# A nanobody against an HPr phosphocarrier

The target is an HPr-family phosphocarrier from Desulfovibrionales.

Target sequence: MGEVQEKVIRVGNSLGLHARPAGKISQEAQRYAASITVHSCDMEADAKSILDLLSLAAPQGTELTLRAQGPDAGDAITGVSKLFEDMFGEDR

Starting nanobody, numbered sequentially along the chain: QVQLVESGGGLVQAGGSLRLSCAASGYTFKVYMRGWFRQAPGKEREGVAAMIGDGGEPLYADSVKGRFTISRDKGKNTVYLQMDSLKPEDTATYYCAAEVEDPDGEPKFHWGQGTQVTVSS

The two are predicted to dock like this:
Amino acid sequence: MGEVQEKVIRVGNSLGLHARPAGKISQEAQRYAASITVHSCDMEADAKSILDLLSLAAPQGTELTLRAQGPDAGDAITGVSKLFEDMFGEDR
Amino acid sequence: QVQLVESGGGLVQAGGSLRLSCAASGYTFKVYMRGWFRQAPGKEREGVAAMIGDGGEPLYADSVKGRFTISRDKGKNTVYLQMDSLKPEDTATYYCAAEVEDPDGEPKFHWGQGTQVTVSS
Repeated sequence: MGEVQEKVIRVGNSLGLHARPAGKISQEAQRYAASITVHSCDMEADAKSILDLLSLAAPQGTELTLRAQGPDAGDAITGVSKLFEDMFGEDR
Repeated sequence: QVQLVESGGGLVQAGGSLRLSCAASGYTFKVYMRGWFRQAPGKEREGVAAMIGDGGEPLYADSVKGRFTISRDKGKNTVYLQMDSLKPEDTATYYCAAEVEDPDGEPKFHWGQGTQVTVSS
């Protein structure tokens, strides 16, 4: 069942995808067997790689597409997208 | 104000080495990330190597693992990128970057002006 699942997400925190959110995303993504990528325009980043995430340089308000493929892709989408919904635990 | 100044770029033959330096000034607050990014003509910027916080192991892009080494000199507030076994595909403008807490307590990215690295075959 390694079907591709996608979800549109948004960078909601005021500081954007800086080192702390990138670390949280990577840590969460590594819990899943699925391949997980984040897409912005014609760029893509491996969600398990802090460096890839940082290279997106995504400020607040950036809309991204989260893509997962693998046996636990649904759980992966849910887990990673929740970090974006919670603004990575940042107050703003 | 934070200033980042890169040096050490140049033209080198494939298989050669270069060492980039990034001198930082104006740090009076916490530093969250020190790193190197690069951008080749017609391509998007990509991360090359980074040090997160004060500790932990450096992070490297898969394309440079085993060939590049990031390090820093705490006494000189300088970050280095040792680039060995260079390939033509390493040709790019290399940027030093740092995420530093500003006076308001918020992390902010700062970028240098870049230094050109050209690897001929």

All structures and binding changes here are computed predictions, unconfirmed by measurement.

## The binder's CDR loops

The first candidate, Y32R/L59T/F109I, changes CDR1, CDR2 and CDR3 respectively. What the old residues touch is unknown, because the starting design cannot be placed reliably on the target. Against that design, the candidate is predicted to lose on binding. Its placement is also uncertain, so contacts cannot explain the loss.

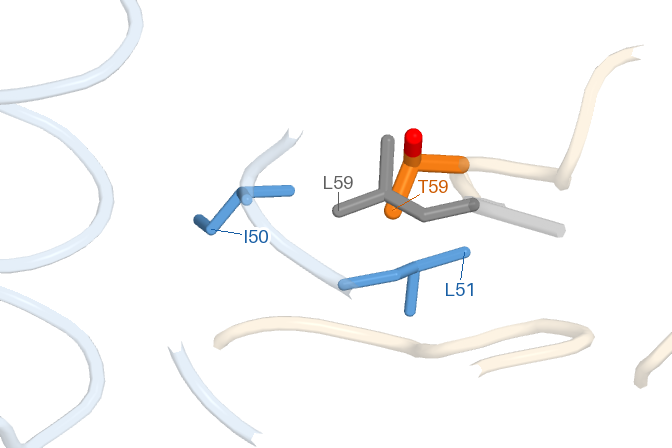
L59T near target I50 and L51, with the old side chain gray, the new one orange and target residues blue. In every panel, a dashed line is a polar contact in that particular model; only those that persist from model to model count as bonds in the text.

I52D/P107E replaces nonpolar residues in CDR2 and CDR3 with acids. With these substitutions, predicted affinity falls. No dependable binding mode emerges to show whether either charge is responsible.

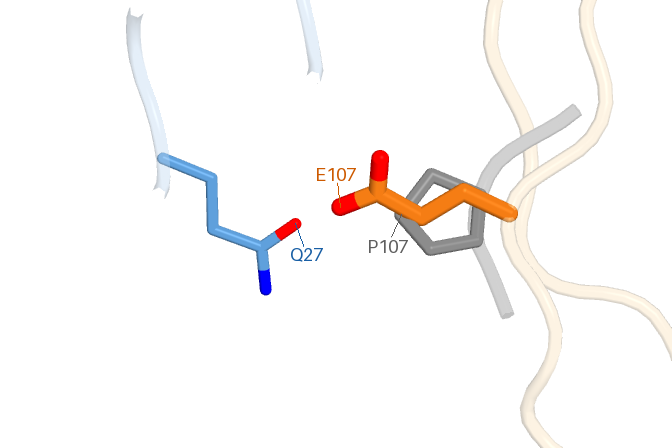
P107E near target Q27, with the old binder laid onto the new pose.

Y32R/L59F/P107V puts a positive charge in CDR1, a ring in CDR2 and a branched side chain in CDR3. Its modelled association is about on par with the start. The complex remains ill-defined, and the tie could conceal offsetting effects.

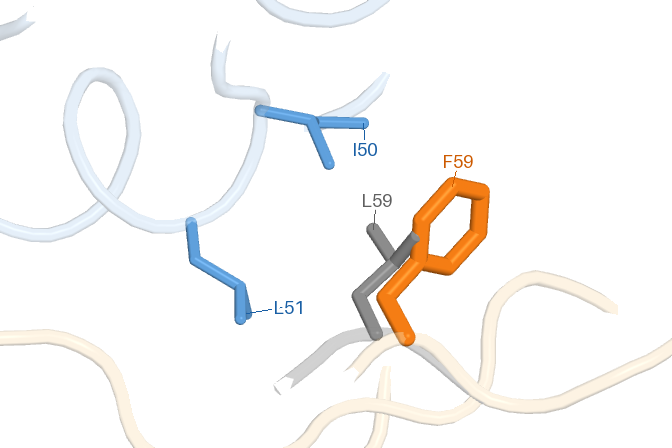
L59F beside target I50 and L51.

L59Y/E99S/F109Y introduces tyrosines in CDR2 and CDR3 and trades a CDR3 glutamate for a short, neutral serine. It is expected to bind less well than the start. Without a settled orientation, the new hydroxyls have no identifiable partners.

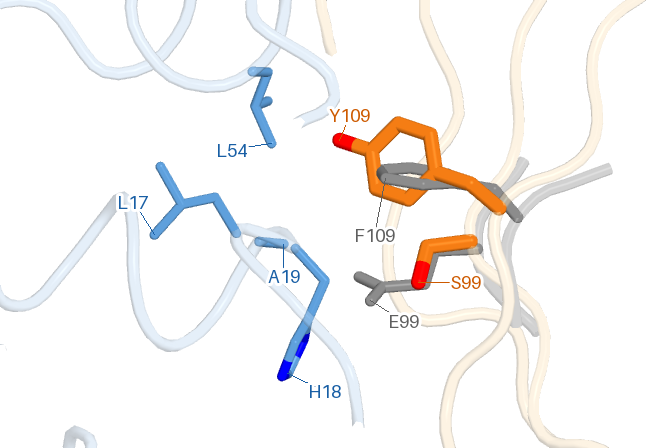
F109Y and E99S near target L17, H18, A19 and L54.

M33Y/F109L adds an aromatic ring to CDR1 and removes one from CDR3. Computed affinity roughly holds. This candidate can be placed, with Y33 resting against target A19 and L54 and L109 making no lasting contact. The ring seems to suit those nonpolar helix residues, but the pair brings no net gain and is dropped.

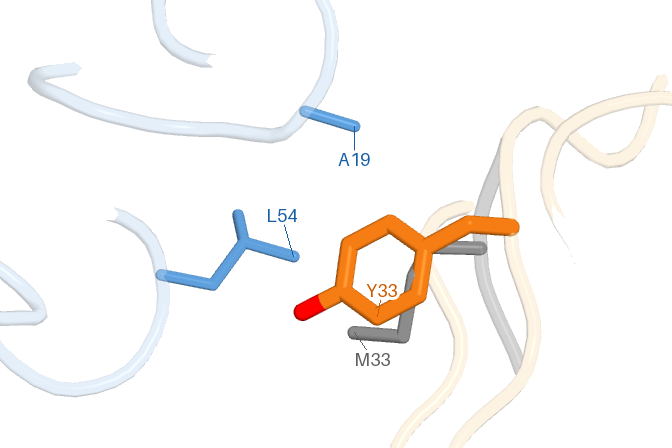
M33Y beside target A19 and L54.

Y32I/L59N removes a CDR1 ring and makes a CDR2 position polar. Predicted association is comparable to that of the start. How this binder would sit on the target is unresolved.

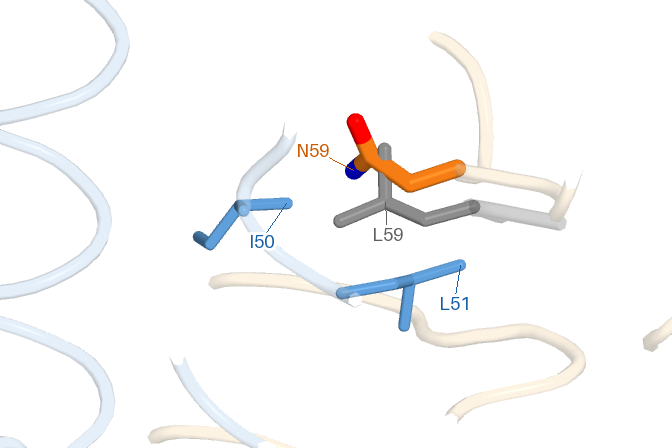
L59N beside target I50 and L51.

L59K/F109L places lysine at the same CDR2 position and leucine in CDR3. Against the start, still the best design so far, the prediction is a near tie. Again there is no trustworthy geometry to interpret.

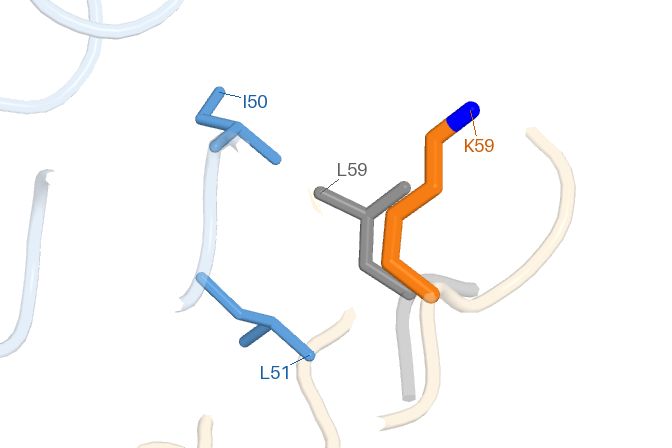
L59K beside target I50 and L51.

I52Y/E57I alters CDR2 alone, exchanging isoleucine for tyrosine and removing a negative charge. Predicted affinity rises, and this becomes the best design so far. The binder now has a defined position: Y52 lies against target A19 and I50 and hydrogen-bonds to the A19 backbone, while I57 finds no regular partner. Tyrosine's broad ring and polar tip offer a plausible explanation, although the substitutions are not tested separately.

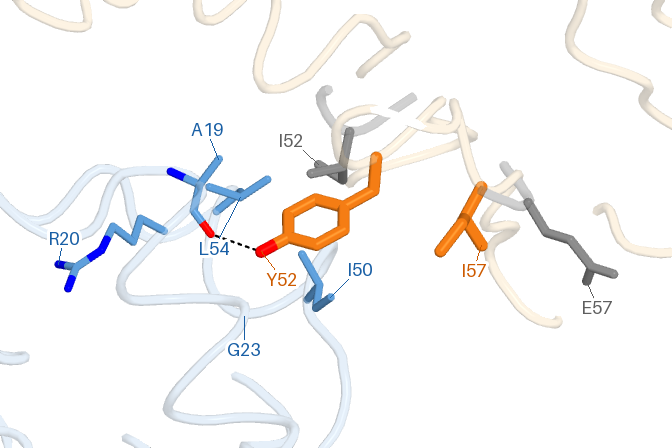
I52Y and E57I with target A19, R20, G23, I50 and L54.

## The target surface around H18 and A19

E99Y/P107Y changes CDR3 of this new design. Binder E99 lies against target H18 and A19, hydrogen-bonding to H18 and the A19 backbone, while P107 touches L15 in a target loop. The candidate's modelled association is disfavored relative to the best design so far. Its placement becomes uncertain, perhaps because a bulky phenol cannot reproduce the carboxylate's hydrogen bonds.

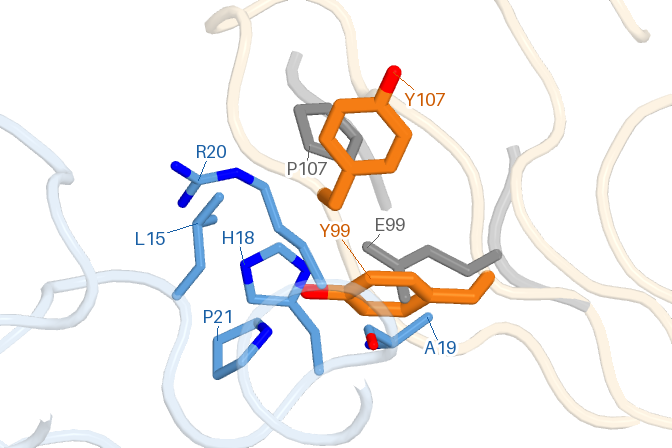
E99Y and P107Y laid onto the earlier design's pose, near target L15, H18, A19 and R20.

Y52T/P107R/F109E replaces the tyrosine at target A19 and I50, the proline at target L15, and a phenylalanine that grazes target L54. It is predicted to lose heavily on binding. No reliable complex remains. Shrinking residue 52 while bringing charges toward leucines probably costs nonpolar contact.

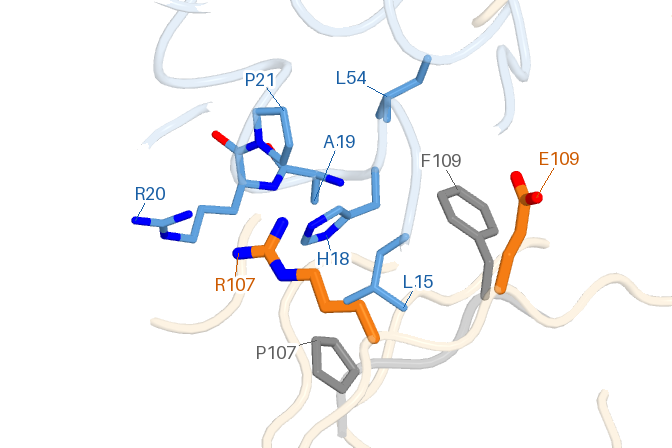
P107R and F109E laid onto the earlier design's pose, near target L15, H18, R20 and L54.

Y52E/P107N makes the same tyrosine an acid and the same proline an amide. Computed affinity falls sharply. The new contacts cannot be assigned, but both side chains favor water and would seem poor partners for target I50 and L15.

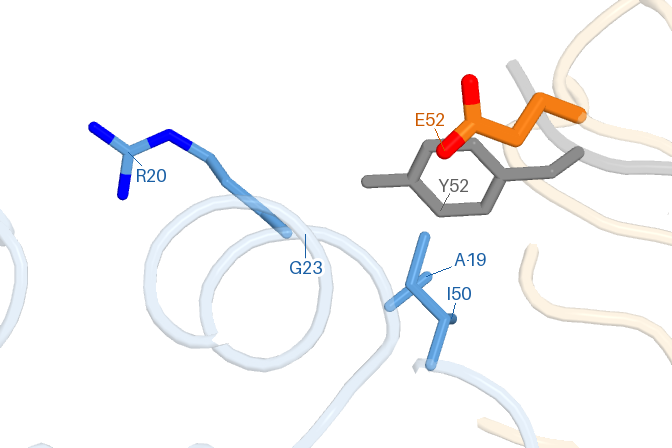
Y52E laid onto the earlier design's pose, near target A19, R20, G23 and I50.

K30R/Y52L pairs a conservative change at a CDR1 lysine, which has no persistent target contact, with leucine in place of the ring at target A19 and I50. Predicted association is weaker than for the best design so far. The binding mode is again unclear, suggesting that hydrophobicity alone at position 52 does not replace tyrosine, though K30R may contribute.

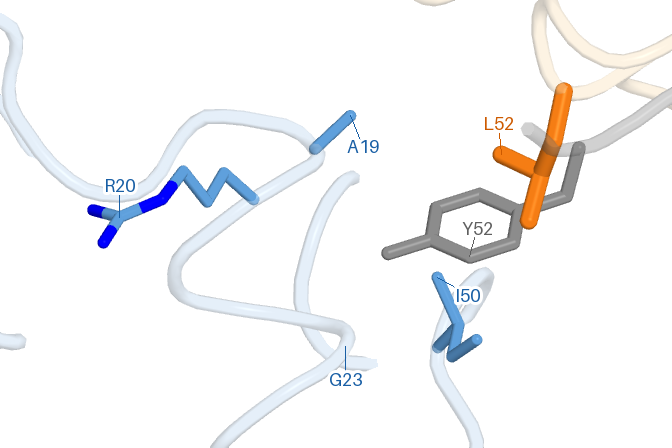
Y52L near target A19, R20, G23 and I50.

Y52Q/E99Q/P107V replaces both residues that bond to the target A19 backbone, along with the proline at target L15. It is expected to lose on binding. The model cannot place it firmly. Glutamine can still form hydrogen bonds, so the missing ring or charge may matter, as may the proline's rigidity.

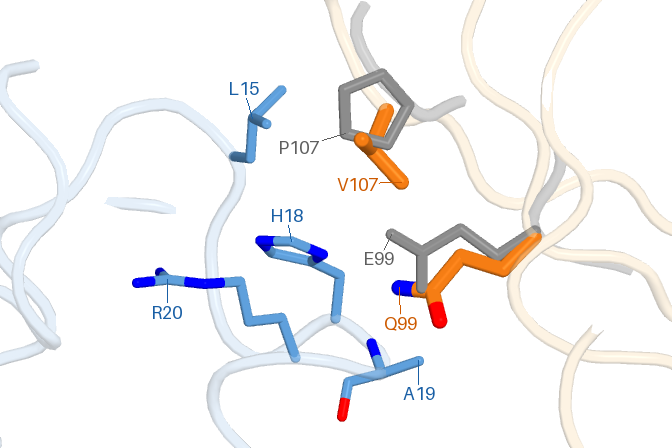
E99Q and P107V laid onto the earlier design's pose, near target L15, H18, A19 and R20.

## CDR1 and the target helices

M33F/R34M/P107E is also built on the I52Y/E57I design. In CDR1, M33 touches target L54 and R34 has no stable target partner, while P107 in CDR3 meets target L15. Predicted affinity rises greatly, and all three substitutions are carried forward.

F33 spans target A19, L51 and L54, and E107 lies along target R20 and forms a salt bridge with it. Binder Y32 now also touches R20, and E99 gains a hydrogen bond to the R20 backbone. Y52 gives up its contacts with A19 and rests on target G23 and I50. Fuller nonpolar packing and charge pairing probably both help, but no substitution can take sole credit. P107E appeared earlier in a losing candidate, so it does not guarantee a gain.

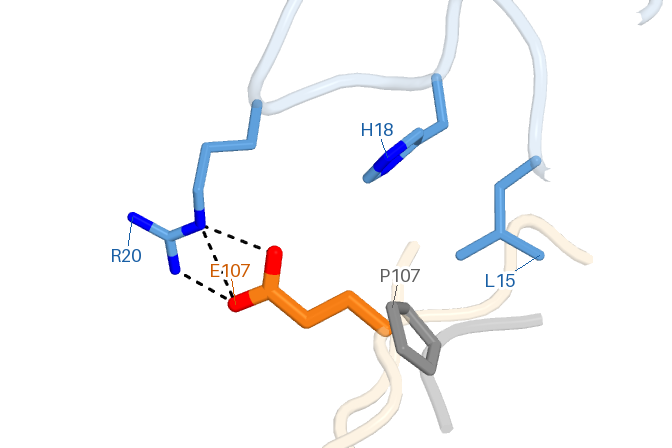
P107E with target L15, H18 and R20.

F33L/Y52G/E107H removes the ring across target A19, L51 and L54, the ring at target G23 and I50, and the acid paired with target R20. Modelled association is strongly disfavored relative to the best design so far. The binder loses its defined position, plausibly because smaller side chains leave gaps and histidine offers arginine no opposite charge.

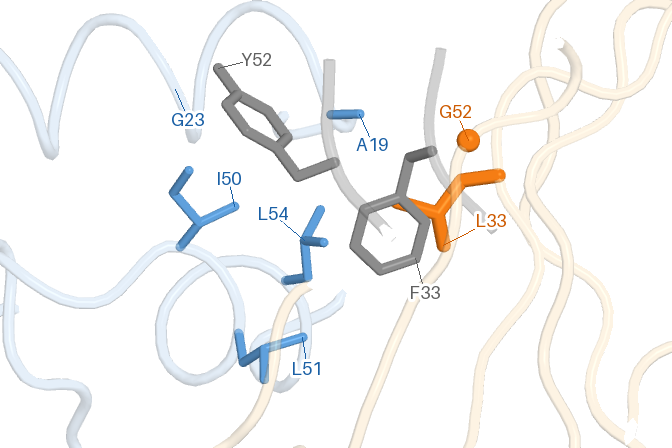
F33L and Y52G near target A19, G23, I50, L51 and L54.

Y32V/F33L/E99D shrinks the CDR1 rings that together cover target A19, R20, L51 and L54. It also shortens the glutamate bonded to target H18 and the backbone of A19 and R20. Computed affinity drops steeply.

V32 only brushes A19, and L33 scarcely reaches L54. D99 keeps the A19 backbone bond but loses those to H18 and R20. Elsewhere, binder G47 loses its backbone hydrogen bond to target S55, Y52 leaves target I50, and E107 no longer lies along R20. New hydrogen bonds, from E107 to H18 and from binder E44 to the backbone of target E44, apparently do not compensate. The likely difficulty is reach, since aspartate keeps the charge and leucine the hydrophobicity.

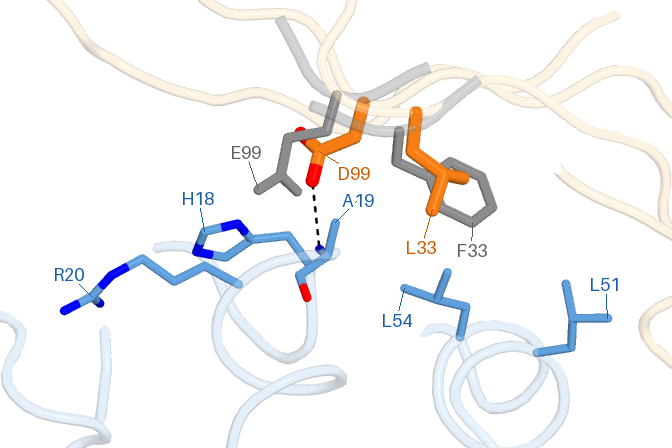
E99D and F33L with target H18, A19, R20, L51 and L54.

F33M/E99D keeps Y32, returns the ring at target A19, L51 and L54 to methionine, and again shortens the acid beside target H18. It is predicted to lose by a wide margin.

M33 reaches only L54, while D99 bonds to H18 and the A19 backbone but misses the target R20 backbone. Y52 regains its A19 contacts and E107 bonds to H18, but packing is lost between E107 and R20 and between binder F109 and L54. Because M34 and E107 are retained, the loss points to F33, the length of E99, or both.

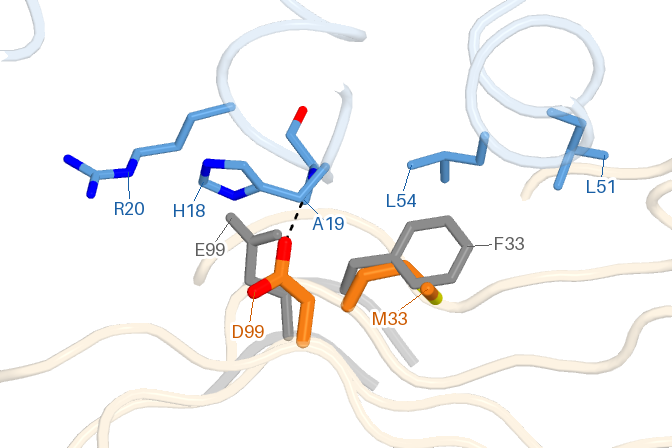
E99D and F33M with target H18, A19, R20, L51 and L54.

K30S/P103Y changes a CDR1 lysine and a CDR3 proline, neither in sustained contact with the target. Its predicted association is favored over the best design so far, and both substitutions are kept. Neither S30 nor Y103 engages the target consistently, so contacts do not explain the gain. An indirect effect on loop shape or overall charge is possible.

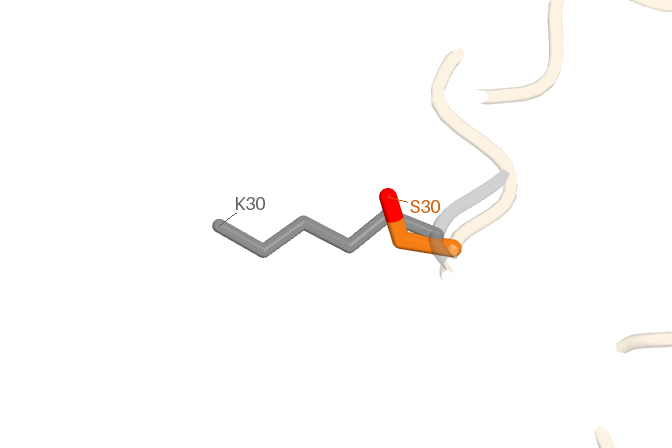
K30S, with no target residue close enough to be drawn.

## The whole interface

The best design overall carries K30S/M33F/R34M/I52Y/E57I/P103Y/P107E. It has a confidently modelled interface and is predicted to bind far better than the start.

Final sequence: QVQLVESGGGLVQAGGSLRLSCAASGYTFSVYFMGWFRQAPGKEREGVAAMYGDGGIPLYADSVKGRFTISRDKGKNTVYLQMDSLKPEDTATYYCAAEVEDYDGEEKFHWGQGTQVTVSS

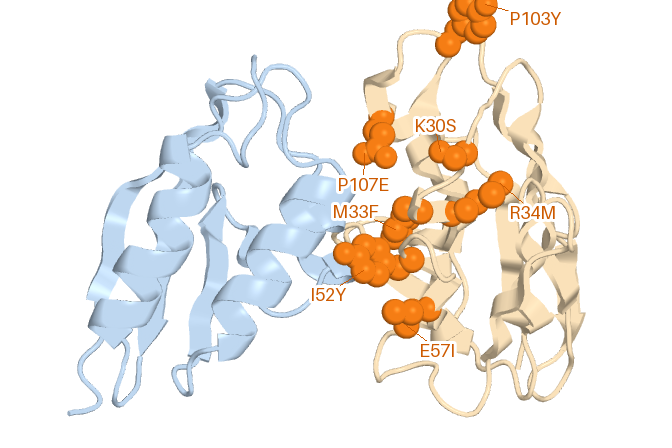
The final complex, with the target pale blue, the binder pale orange and side chains that differ from the start as orange spheres.

The predictions favor aromatic side chains over the target's nonpolar helical surface: binder F33 across A19, L51 and L54, binder Y52 against I50, and binder Y32 over A19 and R20. Binder L59 extends this cover over target I50 and L51, and F109 over target H18, A19 and L54.

Beside that surface, they favor long acidic side chains in CDR3. E99 meets target H18 and the backbone of A19 and R20 at the start of a helix, where exposed amide groups suit a carboxylate. E107 pairs with target R20, and E106 with target R92. The framework also takes part, though these positions are never varied: F37 touches target L54 and S55, R45 and G47 hydrogen-bond with S55, and binder E44 rests on target M43.

The predictions disfavor candidates that replace Y52 with a nonaromatic residue, exchange F33 for leucine or methionine, or shorten or neutralize E99. Each such change comes with others, so the individual preferences are inferences. Together they point to rings at positions 33 and 52 and glutamates at positions 99 and 107.